The site on this bacterial DUF2283 domain-containing protein posed a problem of mixed chemistry. Acidic loops and helices bordered strands bearing hydrophobic side chains and glycines, with a few basic residues nearby. An antibody Fv had to cover that surface while finding partners for the polar groups it shielded from water. All structures and effects on binding described here were predicted by computation, and none was measured.

The target sequence was: MKVVKMFYDQEGDILEVRFAAGKEGKRTGIGLNEDVTLFCDCDYSEIQGLTILAYSKLVALPPQSLSELEEAPCEVKEKVRKLLQGERLQPFLSLENDGLRLHDVRVTQLASA

The starting Fv was: VH: QVQLKESGPGLVAPSQSLSITCTVSGFSLTDHSVNWVRQPPGKGLEWLGMIRGDGDIFYNSALKSRLSISKDNSKSQVFLKMNSLHTDDTARYYCARTYQNAMAYWGQGTTLTVSS VL: DIQMTQSPASLSASVGETVTITCRASGNIRRLLAWYQQKQGKSPQLLVYYFTTLADGVPSRFSGSGSGTQYSLKINSLQPEDFGSYYCQHYRRSQWTFGGGTKLEIK

This is the structural model for those sequences.
């Protein structure tokens, strides 16, 4: 796990996470739903960041839908689903029965690797 | 295929109320947000509000006292109501669906003229 | 609420030139920003979302940048189809707010 920066904007209720990037170049945003956005390289091979809106609300709810990812091209959808199974995102979210469970990192110690 | 279409009265007198309907197809209103935006002739875009898939509603704070947004998920319709119309409310009114936290799909808009 | 001031309000440029449009927010918008293009008589179209990501079909001559309170849209090597109006928009705190717009005209 190589988190470079984690920031919780309390006024905006926004969690922002930045990971160490192994690939250079422009990063691409891809929303999973209206509140959860991943950032990765243009080939969707490496997670580089994560933004969660309405964070305190979402961590208290049942798993959320992937409504925006479902509208992505099939190739992109498959690559992003593979990224979601990777270790970088595991402290923050997980897939459960076609839904996205968000974890509350504000109440647990995030590993400071 | 995502489509949105606005329909409204066209012409309304001052002090009356406006009701505009956005009819959508190609997506479920329970999964996506729909925004209302207006544009007075020759002027810029003004966001009016949005209704989210879960039913939460957000309004432009400057107009909130006059606006009401609602929807009927089963009819695929989103409604905009505005009270106490002024001639300054003359504009083209758009509905737009959110994708990637931006208004990616727009209707063609409908013109409202507020005139005596 | 966080207001957006867009500059310039209008701009004349020739085909082939590079132009930059700037939006300044009255408070930090945390890169929660999009750009739209509106050609005369048409509905707006999304150009850029997540402050730097190009929407599908948008040419690579468009680029977004910025942080904090200042954001820019750059258009390299203007083409005839690029003339029209441009709007920035932030969505921090669920208050979706447009800038005042920039009208880009052919010189």
């Amino acid at each position: 796990m190589k988190v470079v920066k984690m920031f919780y904007d309390q006024e905006g209720d926004i969690l922002e996470v930045r990971f160490a990037a192994g690939k250079e170049g422009k990063r691409t945003g891809i929303g999973l739903n209206e509140d959860v956005t991943l950032f990765c390289d243009c080939d969707y091979s490496e997670i580089q960041g994560l933004t969660i809106l309405a964070y305190s609300k979402l961590v208290a709810l049942p798993p959320q839908s992937l409504s925006e990812l479902e509208e992505a091209p099939c190739e992109v959808k498959e690559k992003v689903r593979k990224l979601l199974q990777g270790e970088r995102l595991q402290p923050f979210l997980s897939l459960e029965n076609d839904g996205l469970r968000l974890h509350d990192v504000r109440v647990t110690q995030l590993a400071s690797a | 295929q995502v489509q949105l279409k606005e329909s409204g009265p066209g012409l309304v007198a001052p002090s009356q109320s406006l009701s505009i309907t956005c009819t959508v197809s190609g997506f479920s209103l329970t999964d996506h947000s729909v925004n209302w935006v207006r544009q007075p002739p020759g002027k810029g875009l003004e966001w009016l509000g949005m209704i989210r898939g879960d039913g939460d509603i957000f309004y432009n704070s400057a107009l909130k006292s006059r606006l009401s947004i609602s929807k009927d998920n089963s009819k695929s319709q989103v409604f905009l109501k505005m009270n106490s119309l002024h001639t300054d409310d003359t504009a083209r009114y758009y509905c737009a669906r959110t994708y990637q936290n931006a208004m990616a799909y727009w209707g063609q808009g409908t013109t409202l003229t507020v005139s005596s | 609420d966080i207001q957006m001031t867009q500059s310039p309000a209008s701009l004349s440029a020739s085909v082939g030139e590079t132009v930059t449009i700037t939006c300044r927010a009255s408070g930090n918008i945390r890169r929660l920003l999009a750009w739209y293009q509106q050609k005369q008589g048409k509905s707006p179209q999304l150009l850029v979302y997540y402050f730097t990501t190009l929407a599908d079909g948008v040419p690579s001559r468009f680029s977004g940048s910025g942080s904090g309170t200042q954001y820019s849209l750059k258009i390299n090597s203007l083409q005839p189809e690029d003339f029209g109006s441009y709007y920035c928009q932030h969505y921090r705190r669920s208050q979706w707010t447009f800038g005042g717009g920039t009208k880009l005209e052919i010189k």

Numbering runs sequentially along each chain rather than following an antibody scheme. Antibody residues are identified as heavy-chain or light-chain, and all other numbered residues belong to the target. Each variant was made from the best design so far and compared with it, beginning with the starting Fv.

The first variant had aspartate in place of heavy-chain Arg52 and lysine in place of heavy-chain Thr98, and its predicted affinity was much lower. The arginine, in CDR-H2, had formed a salt bridge with Asp35, whereas the aspartate found no stable partner. The lysine, in CDR-H3, exchanged packing against Glu34 for a salt bridge with Glu68, and CDR-H1 lost its contacts with Ser67. The new ion pair apparently could not offset these losses.

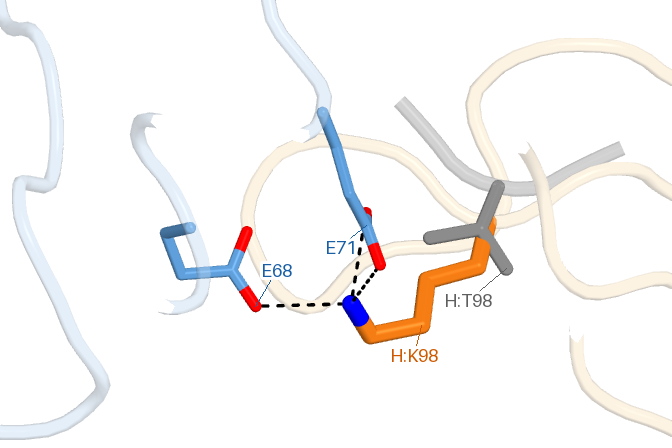
Lysine in place of heavy-chain Thr98 near Glu68 and Glu71, with the old binder overlaid on the new pose; in all close-ups the old side chain is gray, the new one orange and the target's residues blue. In every panel, a dashed line is a polar contact in that particular model; the text counts only contacts that most of the models share.

With tryptophan in place of heavy-chain Ser33 and leucine in place of heavy-chain Arg52, predicted binding was far weaker. The serine, in CDR-H1, had hydrogen-bonded to Glu34 through both backbone and side chain. Tryptophan only packed against Glu34 and Asp35, while leucine gave up the salt bridge and grazed Lys57. Covering carboxylates without replacing their polar partners was probably costly.

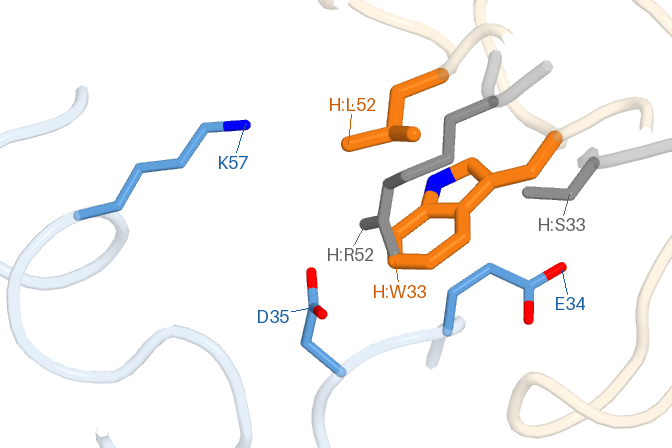
Tryptophan and leucine in place of heavy-chain Ser33 and Arg52, with Glu34, Asp35 and Lys57.

A variant combining serine in place of heavy-chain Arg52 with alanine in place of light-chain Thr53 underperformed badly in silico. Serine was uncharged and presumably too short to reach Asp35. In CDR-L2, alanine lacked the hydroxyl through which threonine had bonded to the backbone of Gly29, and it made only glancing contact. Both chains thus lost a polar attachment.

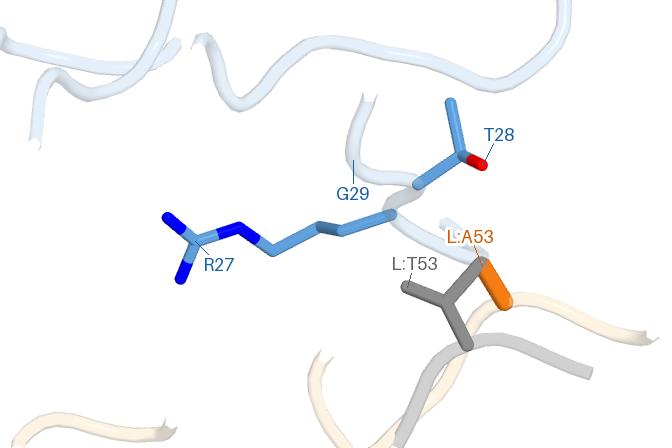
Alanine in place of light-chain Thr53, with Arg27, Thr28 and Gly29.

Phenylalanine in place of heavy-chain His32, together with histidine in place of light-chain Arg30, sharply decreased predicted affinity. The original histidine had rested on Ser67 and hydrogen-bonded to Glu71, and the arginine, in CDR-L1, had lain against Phe7 and paired with Glu16. The variant could not be placed reliably on the target, so its contacts offered no explanation.

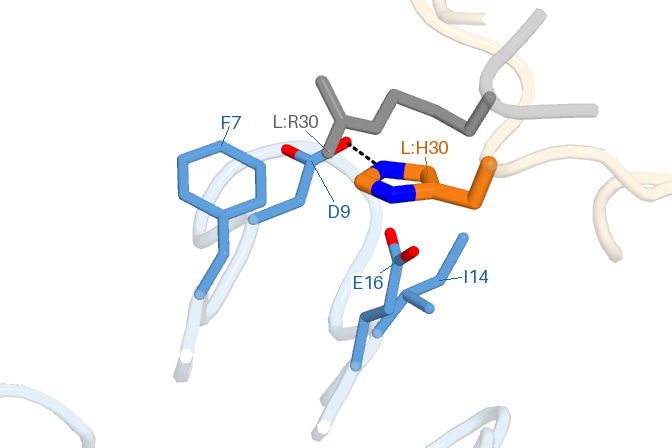
Histidine in place of light-chain Arg30, with Phe7, Asp9, Ile14 and Glu16.

Asparagine in place of heavy-chain Ser33 and tryptophan in place of light-chain Tyr91 gave much weaker predicted binding. Asparagine kept a side-chain hydrogen bond to Glu34, but the backbone bond disappeared. In CDR-L3, tyrosine had packed against Leu53, which the larger indole scarcely reached. Contacts with Ser67 were also lost, suggesting that the loops sat less well on the surface.

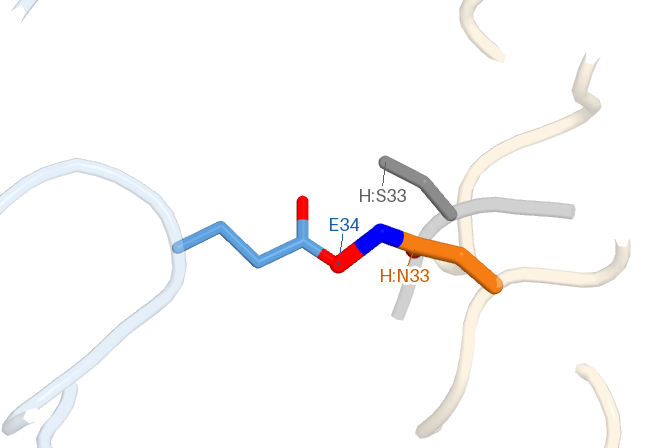
Asparagine in place of heavy-chain Ser33, with Glu34.

Arginine in place of heavy-chain Ser33, paired with tryptophan in place of light-chain Tyr50, left predicted affinity about the same. The arginine preserved the backbone hydrogen bond to Glu34, bonded to that residue's own backbone and added a salt bridge with Asp35. The tyrosine, in CDR-L2, had covered Gly29, Thr37 and Phe39 and hydrogen-bonded to Thr37, whereas tryptophan packed on Phe39 and Thr51 without that bond. Gains and losses may have cancelled, and neither mutation was kept.

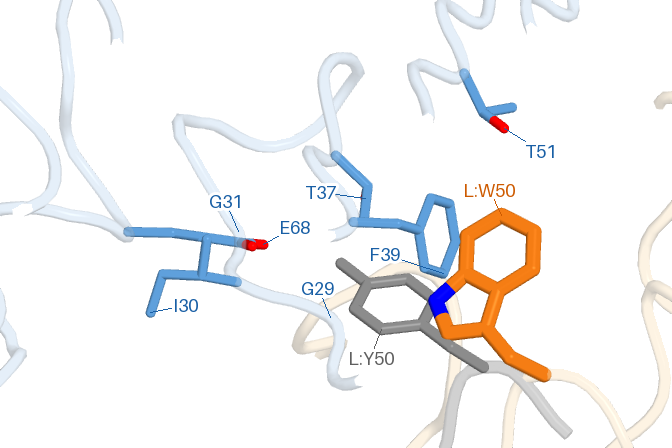
Tryptophan in place of light-chain Tyr50, with Gly29, Ile30, Gly31, Thr37, Phe39, Thr51 and Glu68.

The variant with phenylalanine in place of heavy-chain Tyr99 and lysine in place of light-chain Leu32 had far lower predicted affinity. The tyrosine, in CDR-H3, had spanned Glu68 and Glu71, but phenylalanine retained only Glu68. The leucine had packed against Leu53, a hydrophobic partner ill suited to lysine, which made no lasting contact. Light-chain Arg30 also lost its salt bridge with Glu16.

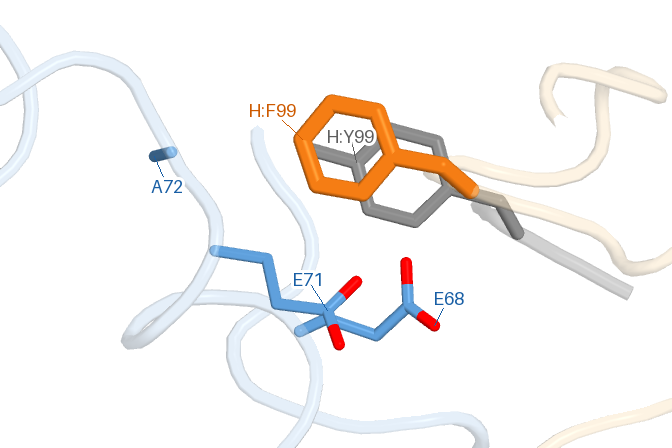
Phenylalanine in place of heavy-chain Tyr99, with Glu68, Glu71 and Ala72.

Predicted binding was weaker with glutamine in place of heavy-chain Tyr99 and leucine in place of light-chain Phe51. Glutamine likewise packed against Glu68 alone, and leucine lost the phenylalanine's faint contact with Arg27. Nearby, light-chain Tyr50 lost its packing on Gly29 and its hydrogen bond to Thr37, so part of the cost may have been indirect.

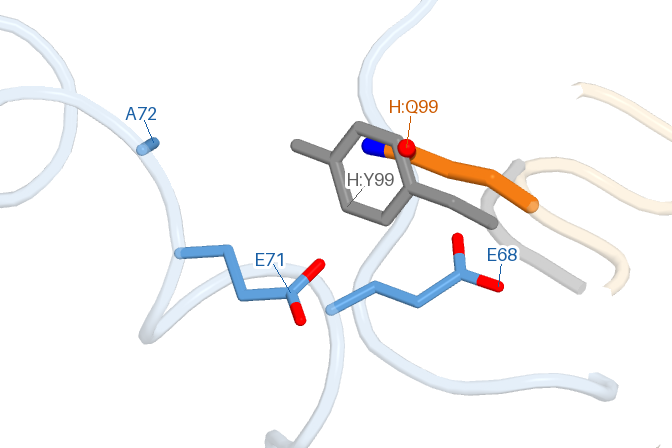
Glutamine in place of heavy-chain Tyr99, with Glu68, Glu71 and Ala72.

When asparagine in place of heavy-chain Ser33 was combined with serine in place of light-chain Arg92, predicted affinity decreased steeply. The original residues had hydrogen-bonded to Glu34 and formed a salt bridge with Asp9, respectively. No trustworthy model of the complex emerged, leaving the cause uncertain.

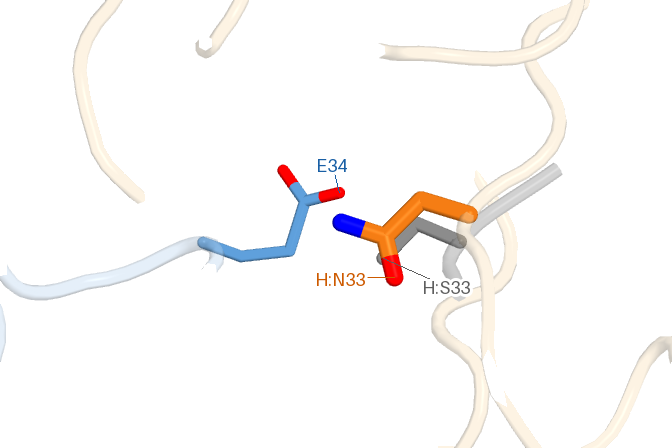
Asparagine in place of heavy-chain Ser33, shown beside Glu34.

Tyrosine in place of heavy-chain Arg52 and asparagine in place of heavy-chain Asp54 produced a variant that greatly underperformed in silico. Tyrosine merely brushed Glu34 and Asp35, while asparagine, like the aspartate before it, was only marginally in contact with Lys57. Acidic, aliphatic, small polar and aromatic replacements of this arginine had now all accompanied large predicted losses. Although none was tested alone, the pattern implicated the salt bridge with Asp35.

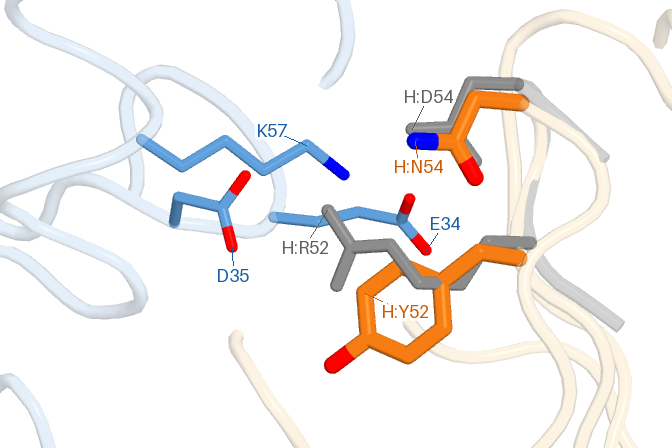
Tyrosine and asparagine in place of heavy-chain Arg52 and Asp54, with Glu34, Asp35 and Lys57.

Threonine in place of heavy-chain Tyr99 with leucine in place of light-chain Tyr50 made predicted binding much weaker. Threonine packed against Glu68 but not Glu71. Leucine still covered Thr37 and Phe39, but it left Gly29 and could offer no hydrogen bond. Heavy-chain Gln100 also lost its contacts with Ile30 and the Gly31 backbone, consistent with a looser fit over the strands.

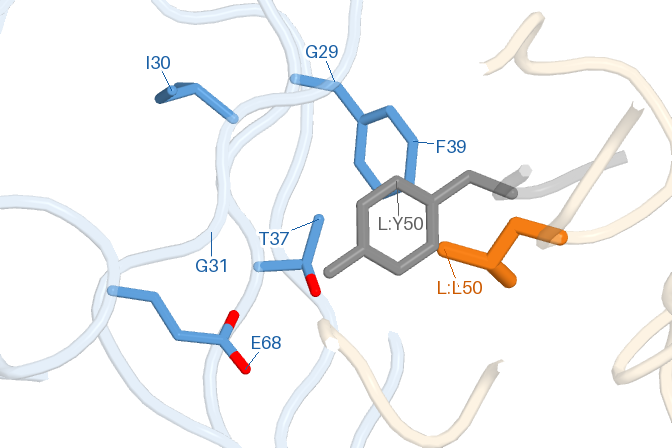
Leucine in place of light-chain Tyr50, with Gly29, Ile30, Gly31, Thr37, Phe39 and Glu68.

With histidine in place of heavy-chain Tyr99 and, again, leucine in place of light-chain Tyr50, predicted affinity was lower than that of the best design so far. Histidine packed only on Glu68, and leucine only on Phe39. The decrease was smaller than with threonine, and since the two variants differed nowhere else, histidine appeared to be the better tolerated. Their similar contacts with Glu68 did not show why.

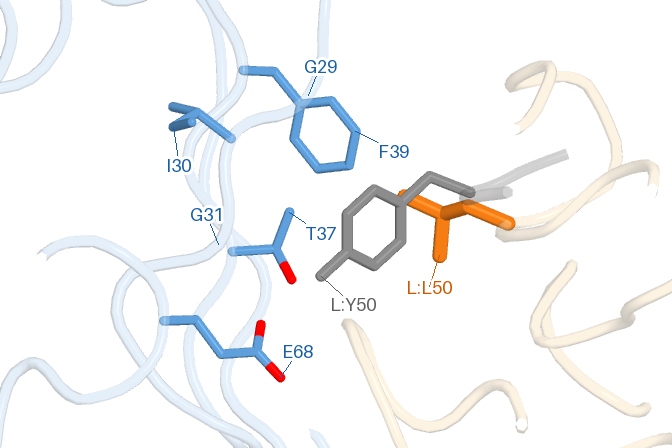
Leucine in place of light-chain Tyr50, shown among Gly29, Ile30, Gly31, Thr37, Phe39 and Glu68.

Glycine in place of heavy-chain Asp31 and isoleucine in place of light-chain Arg30 increased predicted affinity. The aspartate's backbone hydrogen bond to Ser67 faded to a slight contact, and isoleucine packed against Glu16 where arginine had paired with it and covered Phe7. These local changes did not explain the gain. Elsewhere, however, heavy-chain Asn101 bonded to Thr37, light-chain Arg31 packed on Phe39 and light-chain Tyr50 reached Ile30, although light-chain Arg93 lost its salt bridge with Glu11. A closer fit over the strands, or the removal of a negative charge near an acidic helix, may have helped. Both mutations were carried forward.

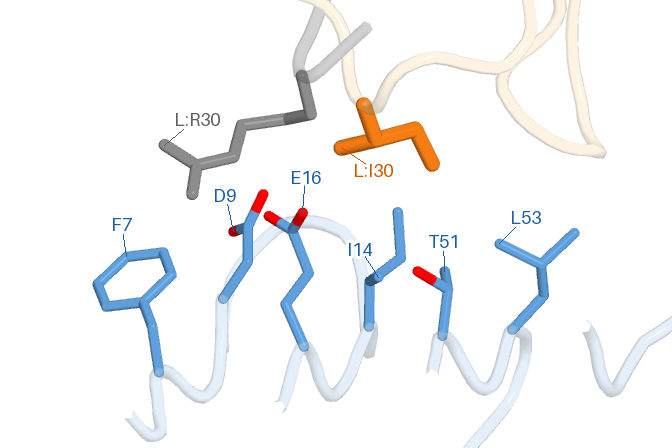
Isoleucine in place of light-chain Arg30, with Phe7, Asp9, Ile14, Glu16, Thr51 and Leu53.

On this background, serine in place of both heavy-chain Tyr99 and light-chain Thr53 led to far weaker predicted binding. The heavy-chain serine hardly touched Glu68 and left Glu71 uncovered. The threonine had by then been hydrogen-bonding to Thr28 as well as the Gly29 backbone, and its replacement kept neither bond despite having a hydroxyl. Both positions may have needed more bulk than serine supplied.

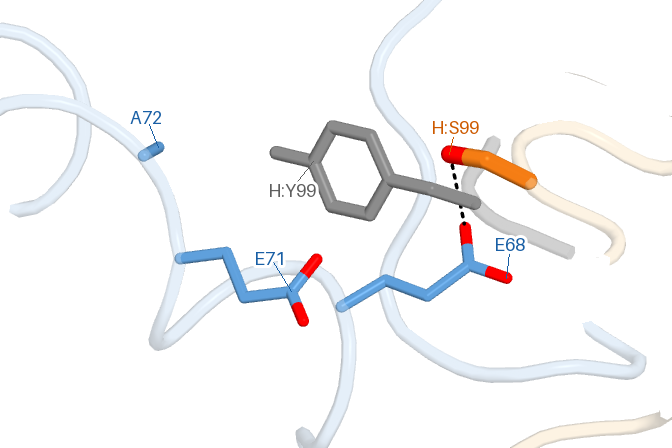
Serine in place of heavy-chain Tyr99, with Glu68, Glu71 and Ala72.

A variant with methionine in place of heavy-chain Gln100 and valine in place of light-chain Thr53 outperformed the best design so far in silico. Methionine gave up glutamine's contacts with Gly31, including a hydrogen bond, but packed across Gly29, Ile30 and Thr37 and retained the backbone bond to Glu68. Valine exchanged threonine's hydrogen bonds for packing on Thr28 and Phe39. The pose shifted, with CDR-H1 regaining Ser67 while heavy-chain His32 and Tyr99 withdrew from Glu71. The strands seemed to reward nonpolar packing, and valine preserved the branched shape that alanine and serine had lacked. The mutations were retained together, their separate contributions unknown.

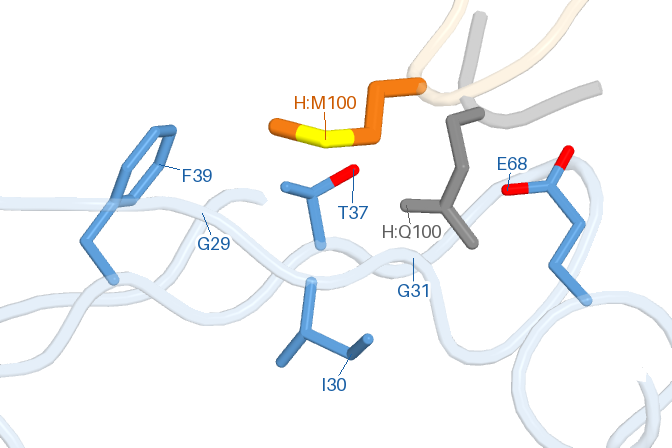
Methionine in place of heavy-chain Gln100, with Gly29, Ile30, Gly31, Thr37, Phe39 and Glu68.

Aspartate in place of light-chain Thr52 and tyrosine in place of light-chain Arg92 gave higher predicted affinity. Threonine had been only loosely associated with Arg27, whereas aspartate formed a salt bridge with it, and light-chain Tyr50 and Val53 also came to engage that residue. Arginine had paired with Asp9 and packed on Ile14. Tyrosine lost the ion pair but hydrogen-bonded to Asp9 and the Gly12 backbone while packing against Asp9, Gly12 and Ile14. A ring with a polar tip plausibly suited this mixed patch, though either mutation could have driven the gain. Both entered the best design so far.

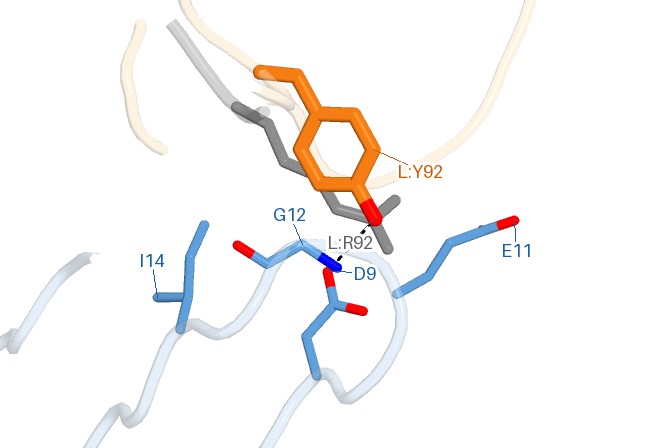
Tyrosine in place of light-chain Arg92, with Asp9, Glu11, Gly12 and Ile14.

With serine in place of both heavy-chain Gly53 and light-chain Arg93, predicted binding was essentially unchanged. The heavy-chain serine kept glycine's backbone hydrogen bond to Glu34 and added another through its hydroxyl. The light-chain serine lost arginine's packing on Glu11, although light-chain Tyr92 took up contact there. These changes may have balanced, and the mutations were not adopted.

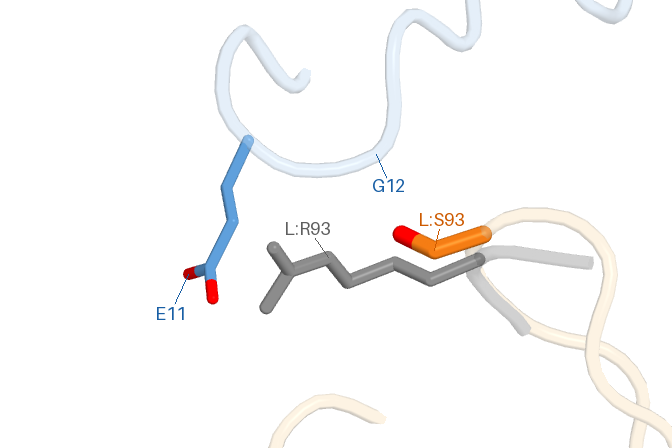
Serine in place of light-chain Arg93, with Glu11 and Gly12.

The best design overall therefore carried heavy-chain Gly31 and Met100 with light-chain Ile30, Asp52, Val53 and Tyr92. Its interface was modelled with confidence, and its predicted binding was far stronger than that of the starting Fv.

Its sequence was: VH: QVQLKESGPGLVAPSQSLSITCTVSGFSLTGHSVNWVRQPPGKGLEWLGMIRGDGDIFYNSALKSRLSISKDNSKSQVFLKMNSLHTDDTARYYCARTYMNAMAYWGQGTTLTVSS VL: DIQMTQSPASLSASVGETVTITCRASGNIIRLLAWYQQKQGKSPQLLVYYFDVLADGVPSRFSGSGSGTQYSLKINSLQPEDFGSYYCQHYYRSQWTFGGGTKLEIK

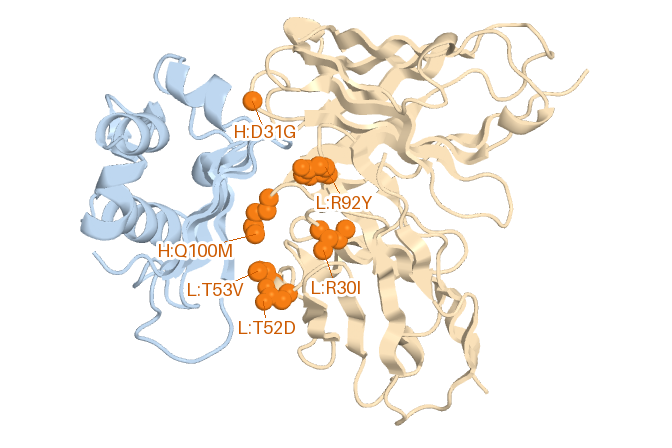
The whole final complex, with the target in pale blue, the binder in pale orange and the side chains that differ from the start as orange spheres.

Around the edges of the site, the predictions favored complementary charges and hydrogen bonds. Asp35 called for arginine at heavy-chain position 52, and Glu34 for a residue at heavy-chain position 33 that preserved the backbone hydrogen bond, as serine and arginine did. Heavy-chain Arg97 paired with Glu71 and light-chain Arg31 with Glu16, while heavy-chain Asp54 and Asp56 met Lys57 and light-chain Asp52 met Arg27.

Over the strands, the predictions favored substantial uncharged side chains: methionine at heavy-chain position 100 against Ile30, valine at light-chain position 53 against Phe39, and leucine at light-chain position 32 against Leu53. Tyrosine suited places that combined packing with hydrogen bonding, namely heavy-chain position 99 and light-chain positions 50 and 92. Since mutations were always made in pairs, these preferences remained inferences. The changes they argued against were leaving Asp35 without a cation, replacing those tyrosines with smaller residues, shrinking light-chain position 53 and placing a charge against Leu53.